# Nanobody variants against a ModE-family regulator

The target is a putative ModE-family transcriptional regulator from Desulfovibrionaceae.

Target sequence: MKRNPEIILRLRVWLEQEDQTYIGIGSTLLLQQVEKLGSLRKAAEALGMSYRRAWGKLKSAEERIGKPLVEKTKGKGQRFNLSPYGKEVMEEFLQFYLDVEEYATKRATEVLGMDVTKSGEFYRDDME

Starting nanobody, numbered sequentially rather than by an antibody scheme: EVQLVESGGGLVQAGGSLRLSCVASGIDLEDARMAWYRQPPGNERDWVATILGSVTRYADSVKGRFTVSRDNAKNTLYLQMNSLEPEDTATYYCWDEVNKIWGQGTLVTVSS

Predicted structure:
Amino acid sequence: MKRNPEIILRLRVWLEQEDQTYIGIGSTLLLQQVEKLGSLRKAAEALGMSYRRAWGKLKSAEERIGKPLVEKTKGKGQRFNLSPYGKEVMEEFLQFYLDVEEYATKRATEVLGMDVTKSGEFYRDDME
Amino acid sequence: EVQLVESGGGLVQAGGSLRLSCVASGIDLEDARMAWYRQPPGNERDWVATILGSVTRYADSVKGRFTVSRDNAKNTLYLQMNSLEPEDTATYYCWDEVNKIWGQGTLVTVSS
């Protein structure tokens, strides 16, 4: 049997409302990092984006969704937590993304006759 | 260097339970995108479950019976397998999706 070079699946997916991004992997990863790090600035640094861009991305998402996604914590410094809705949205979009990615690998075999490997990296909708 | 070592496999009766472990070194599992796969005898590896942060996803065939979890202090990934069926017989592997590293695998045999 002949061994073929590995074929990599890359996936981008986001949702729009009125021709504007509603939720995508970029804002979702930002929320994930805010939950982990407790700081929007540190979350932005971890993702390689400026604080201003992270703030803008967050505010735009909150405006379109109509609910706050983060809230400042009581206490010391500029600490942030996810709002209950922000945590829900972040987790649900990640679940959706992972499900679509897994399904895409199956369909590549079934429809295209290709065995593919997931890249394991997120291809963000927020890269300029 | 990333290394993954699975353990906990063995022979179990249908309806039984097992917990598999995957001990990691060279990465922090807290930050990792990890998965469990299984390879039934004579077949290709099939996806079982994925864990990323607080998010877990499962193949339909194991949903409700298997639970993936992580102990960050021990840098160990777990797969709790309940209500085992003969069709669950396979070598189970943990997988680091970003670094593309497989463990050596642990054999699970479910007898009727």

All structures and outcomes here are computed predictions, not measurements.

1. D31->L + R33->H + L52->Q is flagged for a large predicted loss of affinity. In the starting design, CDR1 residues D31 and R33 form salt bridges with target K36 and E101, respectively, while L52 in CDR2 rests against target F122. The variant has no reliable pose. Removing both charges and making a hydrophobic contact polar could each contribute, and the starting sequence remains the working design.

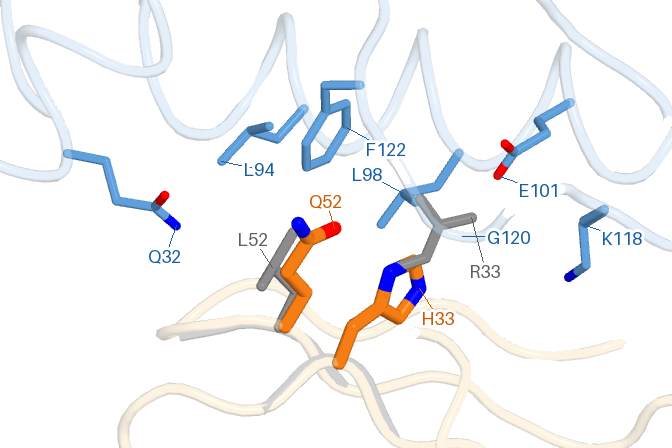
R33->H and L52->Q laid onto the earlier pose near target E101, K118 and F122, with old side chains gray, new ones orange and target residues blue. These views use one predicted model apiece and draw its polar contacts as dashes; the discussion ignores those that don't recur across predictions.

2. The D31->H + V55->I variant is predicted to be severely impaired in binding and is set aside. Its placement on the target is uncertain. Histidine gives up the negative charge facing target K36. Isoleucine enlarges a CDR2 side chain already lying against helical target residues E91, L94 and Q95, where space may be short.

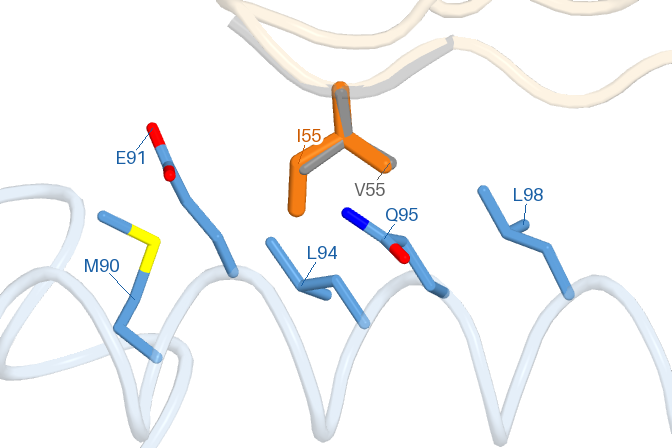
V55->I laid onto the earlier pose beside target E91, L94 and Q95.

3. Carrying G53->Y + V55->A + T56->H in CDR2, the binder is predicted to hold the target more strongly, and this becomes the working design. G53 only grazes target Q32, whereas tyrosine packs against Q32 and L94. A55 keeps target L94 and Q95 and exchanges E91 for L98. Position 56, previously without a steady contact, now hydrogen-bonds through its backbone to target Q95.

   The pose shifts, pairing binder D28 with target K36 and binder D31 with target Q33, although W47 loses its contact and S54 and R57 their hydrogen bonds. An added ring beside a trimmed side chain plausibly fits the helices better, but no mutation can be credited alone.

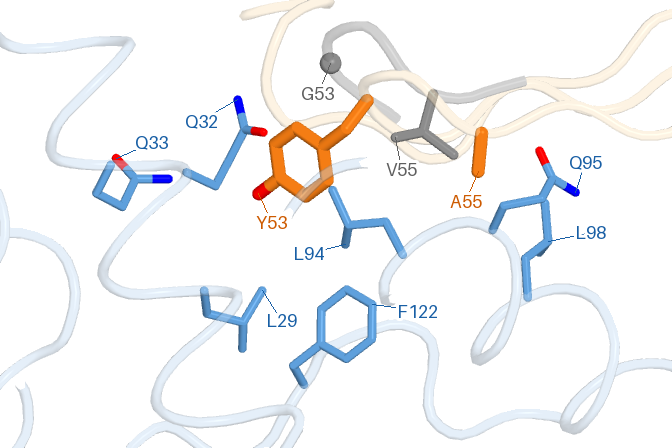
V55->A and G53->Y among target Q32, Q33, L94, Q95 and L98.

4. With R33->F + V98->K, predicted binding improves, and both mutations are carried forward. R33 pairs with target E101 but also lies near the like charge of target K118. Phenylalanine drops both interactions and packs along the target's G120, E121 and F122 loop. In CDR3, K98 retains valine's contact with target G120 and adds a salt bridge to E121. This loop appears to suit a flat ring with a positive charge alongside.

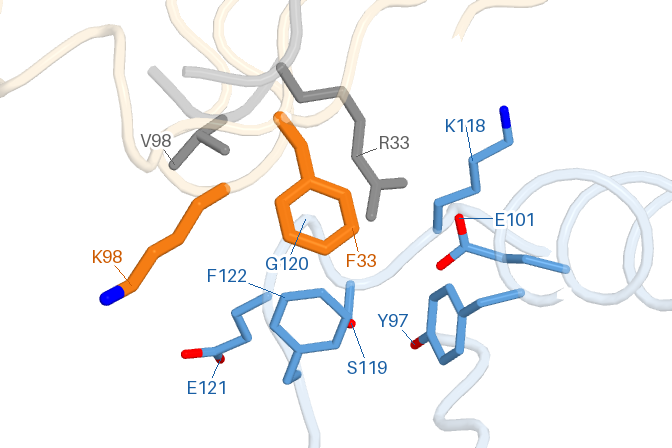
R33->F and V98->K by target E101, K118, G120, E121 and F122.

5. The computed outcome of E30->D + E97->Y is a large loss of binding, so neither is kept. Locally, both look reasonable: D30 in CDR1 adds a salt bridge to its contact with target K36, and Y97 in CDR3 trades an unfavorable approach to target E101 for packing on K118. However, binder F33 moves from target E121 and F122 toward L98 and E101, and binder K98 loses its salt bridge. The disturbed loop contacts may outweigh the additions.

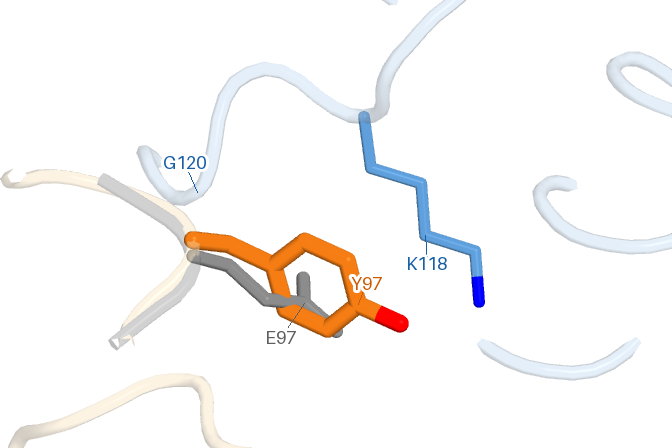
E97->Y next to target K118 and G120.

6. For D28->S + T50->L, predicted binding moves sharply downward, and the working design stands. Serine in CDR1 has no steady contact to replace the D28 salt bridge with target K36. Leucine in CDR2 touches target L98, as threonine already does. Binder D31 also loses its hydrogen bond to target Q33, and binder S54 leaves target E91. Polar anchoring seems to be surrendered without a new partner in return.

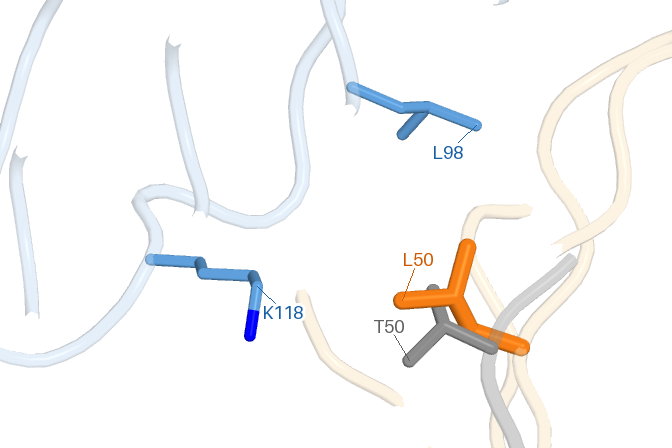
T50->L with target L98 and K118.

7. L52->I + R57->T is flagged for a predicted affinity gain and enters the working design. Isoleucine keeps target F122 and also reaches L98. Threonine gives up arginine's salt bridge to target D99 but still packs against L98 and E102. Elsewhere, binder W47 regains target E102, binder Y53 hydrogen-bonds to target Q33, and binder E97 pairs with target K118. Compact, branched side chains may let CDR2 settle more snugly, making the D99 bridge dispensable.

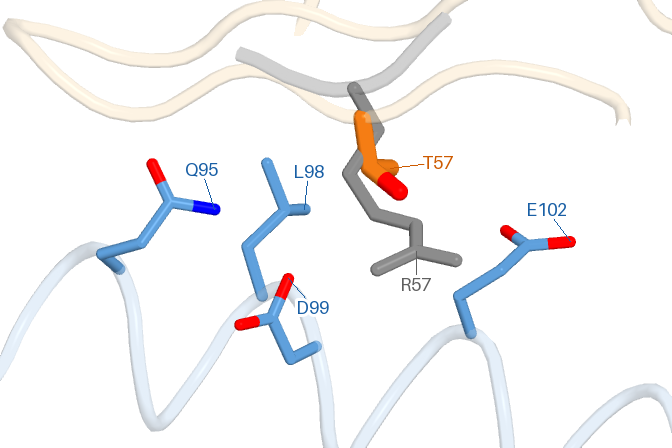
R57->T beside target L98, D99 and E102.

8. In predicted binding, the I52->L + H56->T + K98->Y variant is badly impaired, and it is discarded. Leucine touches target L94 instead of L98, while T56 preserves the backbone hydrogen bond to target Q95. Tyrosine retains target G120 but cannot replace lysine's charge pairing with E121. Binder F33 and Y53 also lose target E121 and F122, respectively, so a looser hold on the loop is a likely contributor.

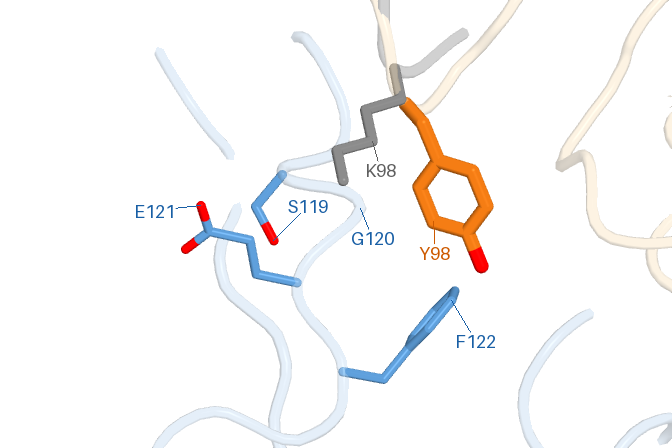
K98->Y against target G120, E121 and F122.

9. Carrying S54->Y + T57->E, the binder is expected to interact far more weakly than the working design, which is retained. Tyrosine extends serine's contact with target E91 to M90 and hydrogen-bonds to E35, but the pose shifts and binder Y53 loses its bond to target Q33. Glutamate keeps target L98, loses E102 and approaches the like charge of D99. Repulsion from this acidic helix and displacement by the ring are both plausible costs.

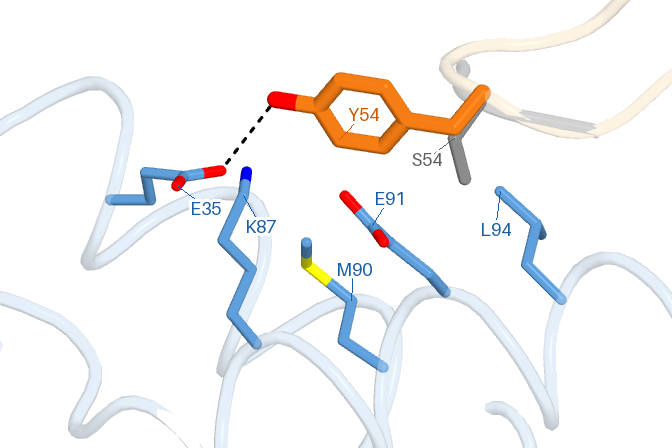
S54->Y near target E35, M90 and E91.

10. With Y53->S + H56->F, predicted binding deteriorates greatly, and the variant is dropped. No dependable pose emerges. Serine is too short to reproduce tyrosine's reach across target Q32, Q33, L94 and F122. Position 56 binds target Q95 through its backbone, so the contacts say little about phenylalanine there.

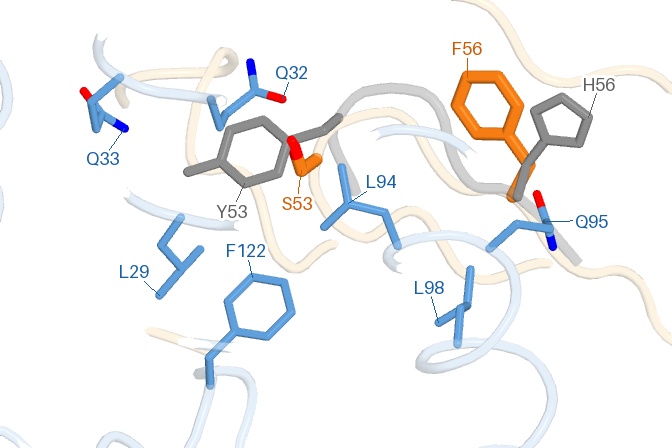
Y53->S and H56->F laid onto the earlier pose near target Q32, Q33, L94, Q95 and F122.

11. The modelled outcome of F33->G + K98->G is a major loss of binding, leaving the working design unchanged. The model cannot place this variant with confidence. Glycines remove both the ring lying along target G120 to F122 and the charge paired with E121. They may also make CDR1 and CDR3 more flexible.

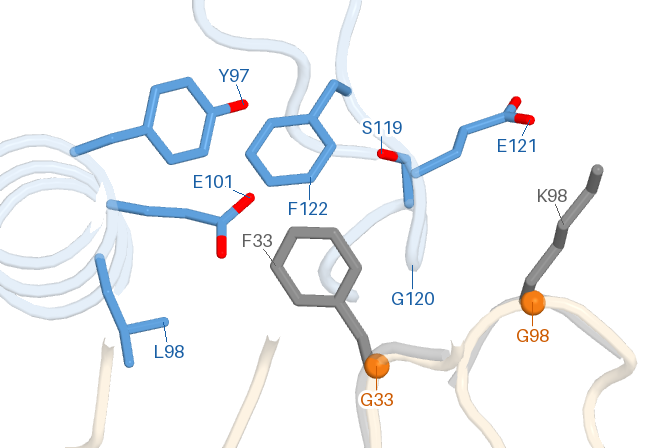
F33->G and K98->G laid onto the earlier pose by target G120, E121 and F122.

12. For F33->E + H56->T, predicted binding moves downward, and neither mutation is adopted. Glutamate exchanges the ring's loop packing for a salt bridge with target K118, at the price of lying near E101. T56 keeps the backbone bond to target Q95, but binder Y53 loses its bond to target Q33. With opposite target charges close together, either charge at binder position 33 meets some repulsion, which may favor a neutral ring.

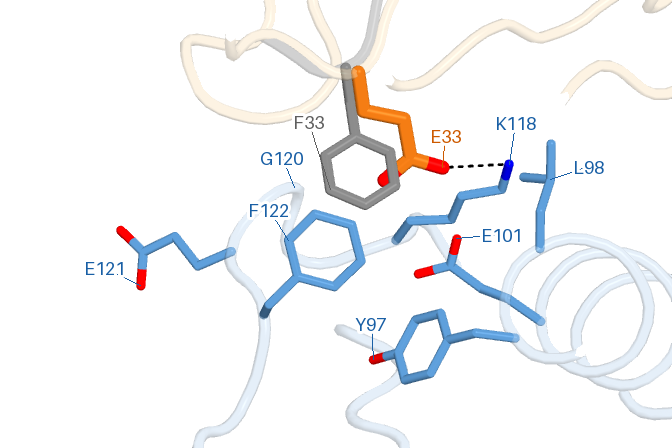
F33->E among target E101, K118, G120 and F122.

13. D31->Y + T50->K is flagged for a steep predicted fall in affinity and is not retained. Tyrosine replaces aspartate's bonds to target Q33 and K36 with packing on E35 and K36 and a backbone hydrogen bond involving Q32. T50, which hydrogen-bonds to target K118 in the working design, becomes a lysine that pairs with target E101 and reaches the S119 to F122 stretch.

    The pose shifts, bringing binder Y37 and W47 onto the target loop while binder F33 loses G120 and E121. The new contacts seem to come at the expense of established ones.

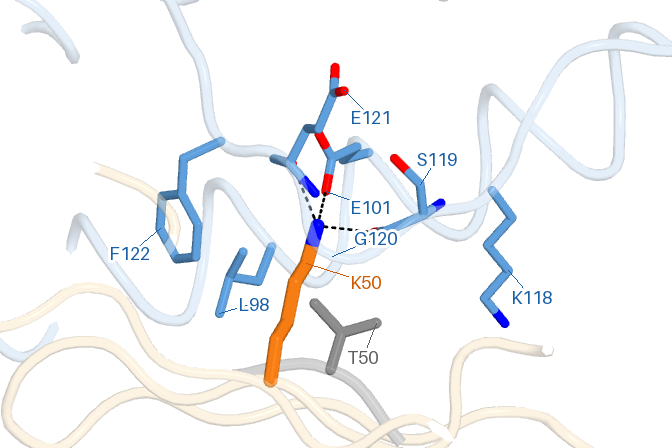
T50->K with target E101, K118, S119, E121 and F122.

14. The E30->Y + T50->N + E97->D variant is modelled as heavily impaired in binding and goes no further. Y30 keeps target K36 and adds hydrogen bonding to Q32. N50 and D97, however, only brush target K118, losing the hydrogen bond and salt bridge their predecessors make. Binder F33, Y53 and K98 each shed loop contact too. Aspartate preserves the charge at position 97 but may lack the reach.

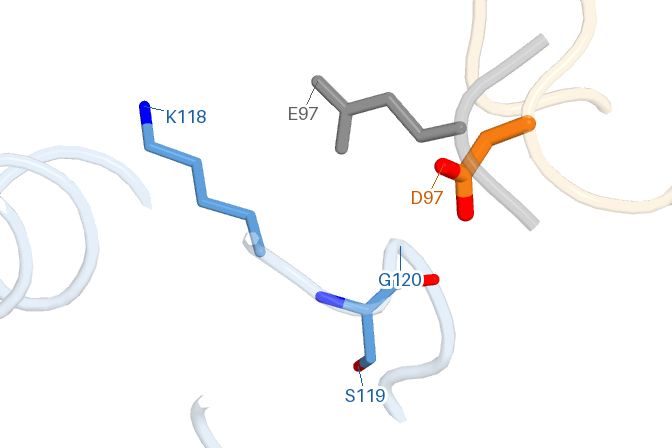
E97->D near target K118, S119 and G120.

15. Carrying D31->E + F33->L, the binder is predicted to engage the target much more weakly, so the working design stays. Both mutations are conservative, yet the pose is unreliable. Glutamate may be too long for aspartate's arrangement with target Q33 and K36, and leucine lacks a flat face for the G120 to F122 loop.

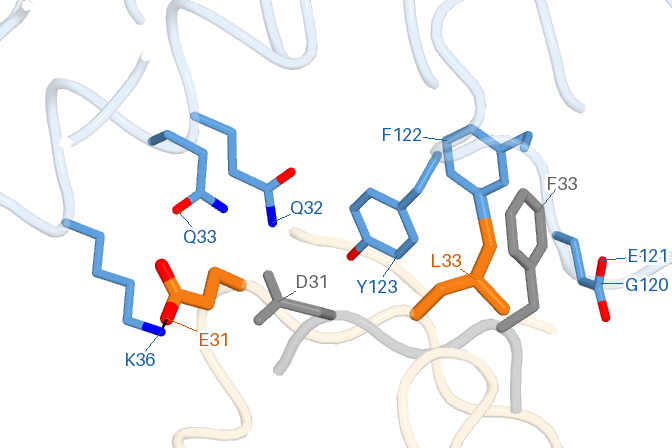
F33->L and D31->E with target Q33, K36, G120, E121 and F122.

16. With Y53->G + S54->E, predicted binding deteriorates severely, and the pair is left behind. There is no trustworthy pose to inspect. Glycine removes the ring spanning target Q32, L94 and F122, while glutamate puts a negative charge where serine touches target E91. Lost packing and repulsion could both be involved.

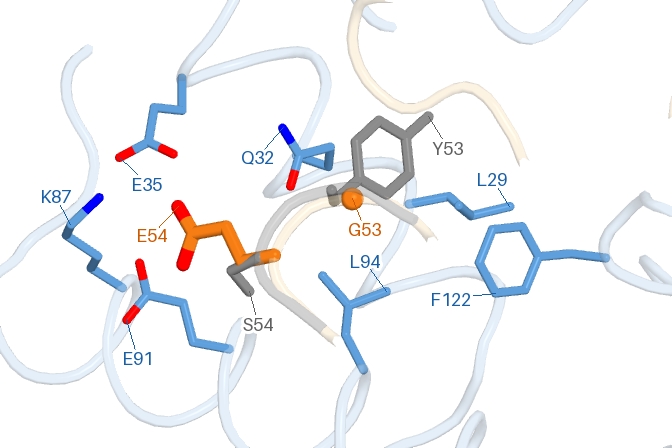
Y53->G and S54->E laid onto the earlier pose near target Q32, E91, L94 and F122.

17. The predicted outcome of D31->N + Y53->G + A55->V is a large loss of binding, and none is kept. The pose is again uncertain. Asparagine can hydrogen-bond but cannot form a salt bridge with target K36. The other mutations restore starting residues, removing the tyrosine and enlarging the side chain against target L94, Q95 and L98. Since the starting design docks with G53 and V55, their effect may depend on the surrounding sequence.

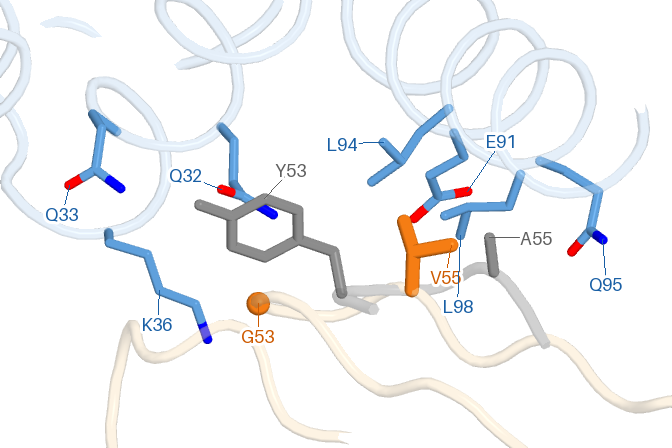
Y53->G and A55->V beside target Q32, L94, Q95 and L98.

18. For D31->Q + H56->A, predicted binding moves far downward, and the working design holds. No convincing pose is found. Glutamine lengthens and neutralizes the side chain facing target Q33 and K36. Alanine could in principle keep the backbone bond to target Q95, which makes position 31 the likelier cause, though it is not isolated.

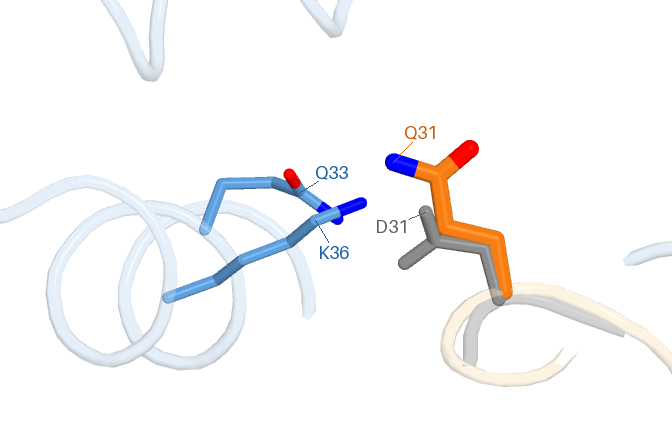
D31->Q laid onto the earlier pose by target Q33 and K36.

19. E30->K + F33->G is flagged for a large predicted affinity loss and is set aside. Lysine still touches target K36 but now sets like charges together, and binder D28 loses its salt bridge there. Glycine makes no steady contact in place of the ring, and binder Y53 loses its bond to target Q33. CDR1 appears to be undermined at both helix and loop.

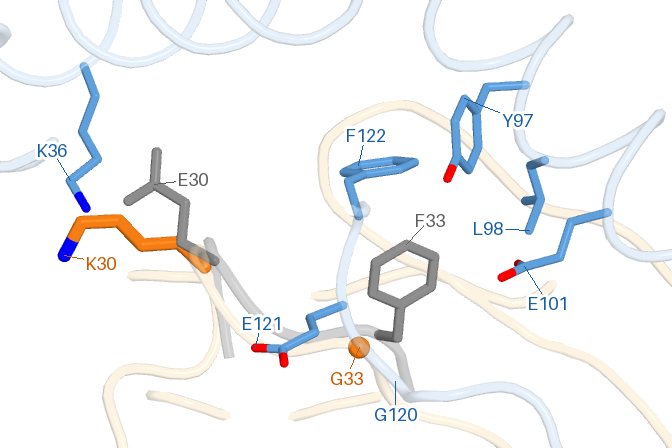
F33->G and E30->K with target K36, G120, E121 and F122.

The best design overall is variant 7, which carries R33->F + L52->I + G53->Y + V55->A + T56->H + R57->T + V98->K. Its interface is confidently modelled, and its predicted binding is far better than that of the starting design.

Final sequence: EVQLVESGGGLVQAGGSLRLSCVASGIDLEDAFMAWYRQPPGNERDWVATIIYSAHTYADSVKGRFTVSRDNAKNTLYLQMNSLEPEDTATYYCWDEKNKIWGQGTLVTVSS

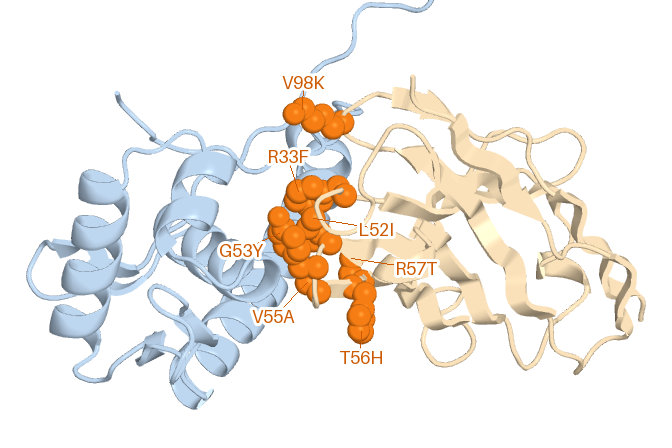
The final complex, with the target pale blue, the binder pale orange and side chains that differ from the start as orange spheres.

The predictions favor a binder that holds the target's helices and its T117 to F122 loop together. Because mutations always come in groups, each positional preference is an inference.

On the helices, they favor acidic CDR1 residues around target K36, especially D28 and D31. Every variant replacing D31 fares much worse, even with glutamate. In CDR2, the preferred arrangement is a tyrosine at 53 spanning target Q32, Q33, L94 and F122, small residues at 54 and 55, and compact, branched I52 and T57 against target L98. Position 56 contacts target Q95 through its backbone, leaving its side-chain preference unclear.

On the loop, they favor an aromatic ring at binder position 33, a lysine at 98 for target E121, and T50 and E97 for target K118. Binder K100, never varied, adds contact with target T117 and the K118 backbone.

The predictions argue against positive charge beside target K36, negative charge facing target E91 or D99, and removal of the rings at binder positions 33 and 53. They also disfavor larger side chains at binder positions 50 and 54, even when these make new contacts.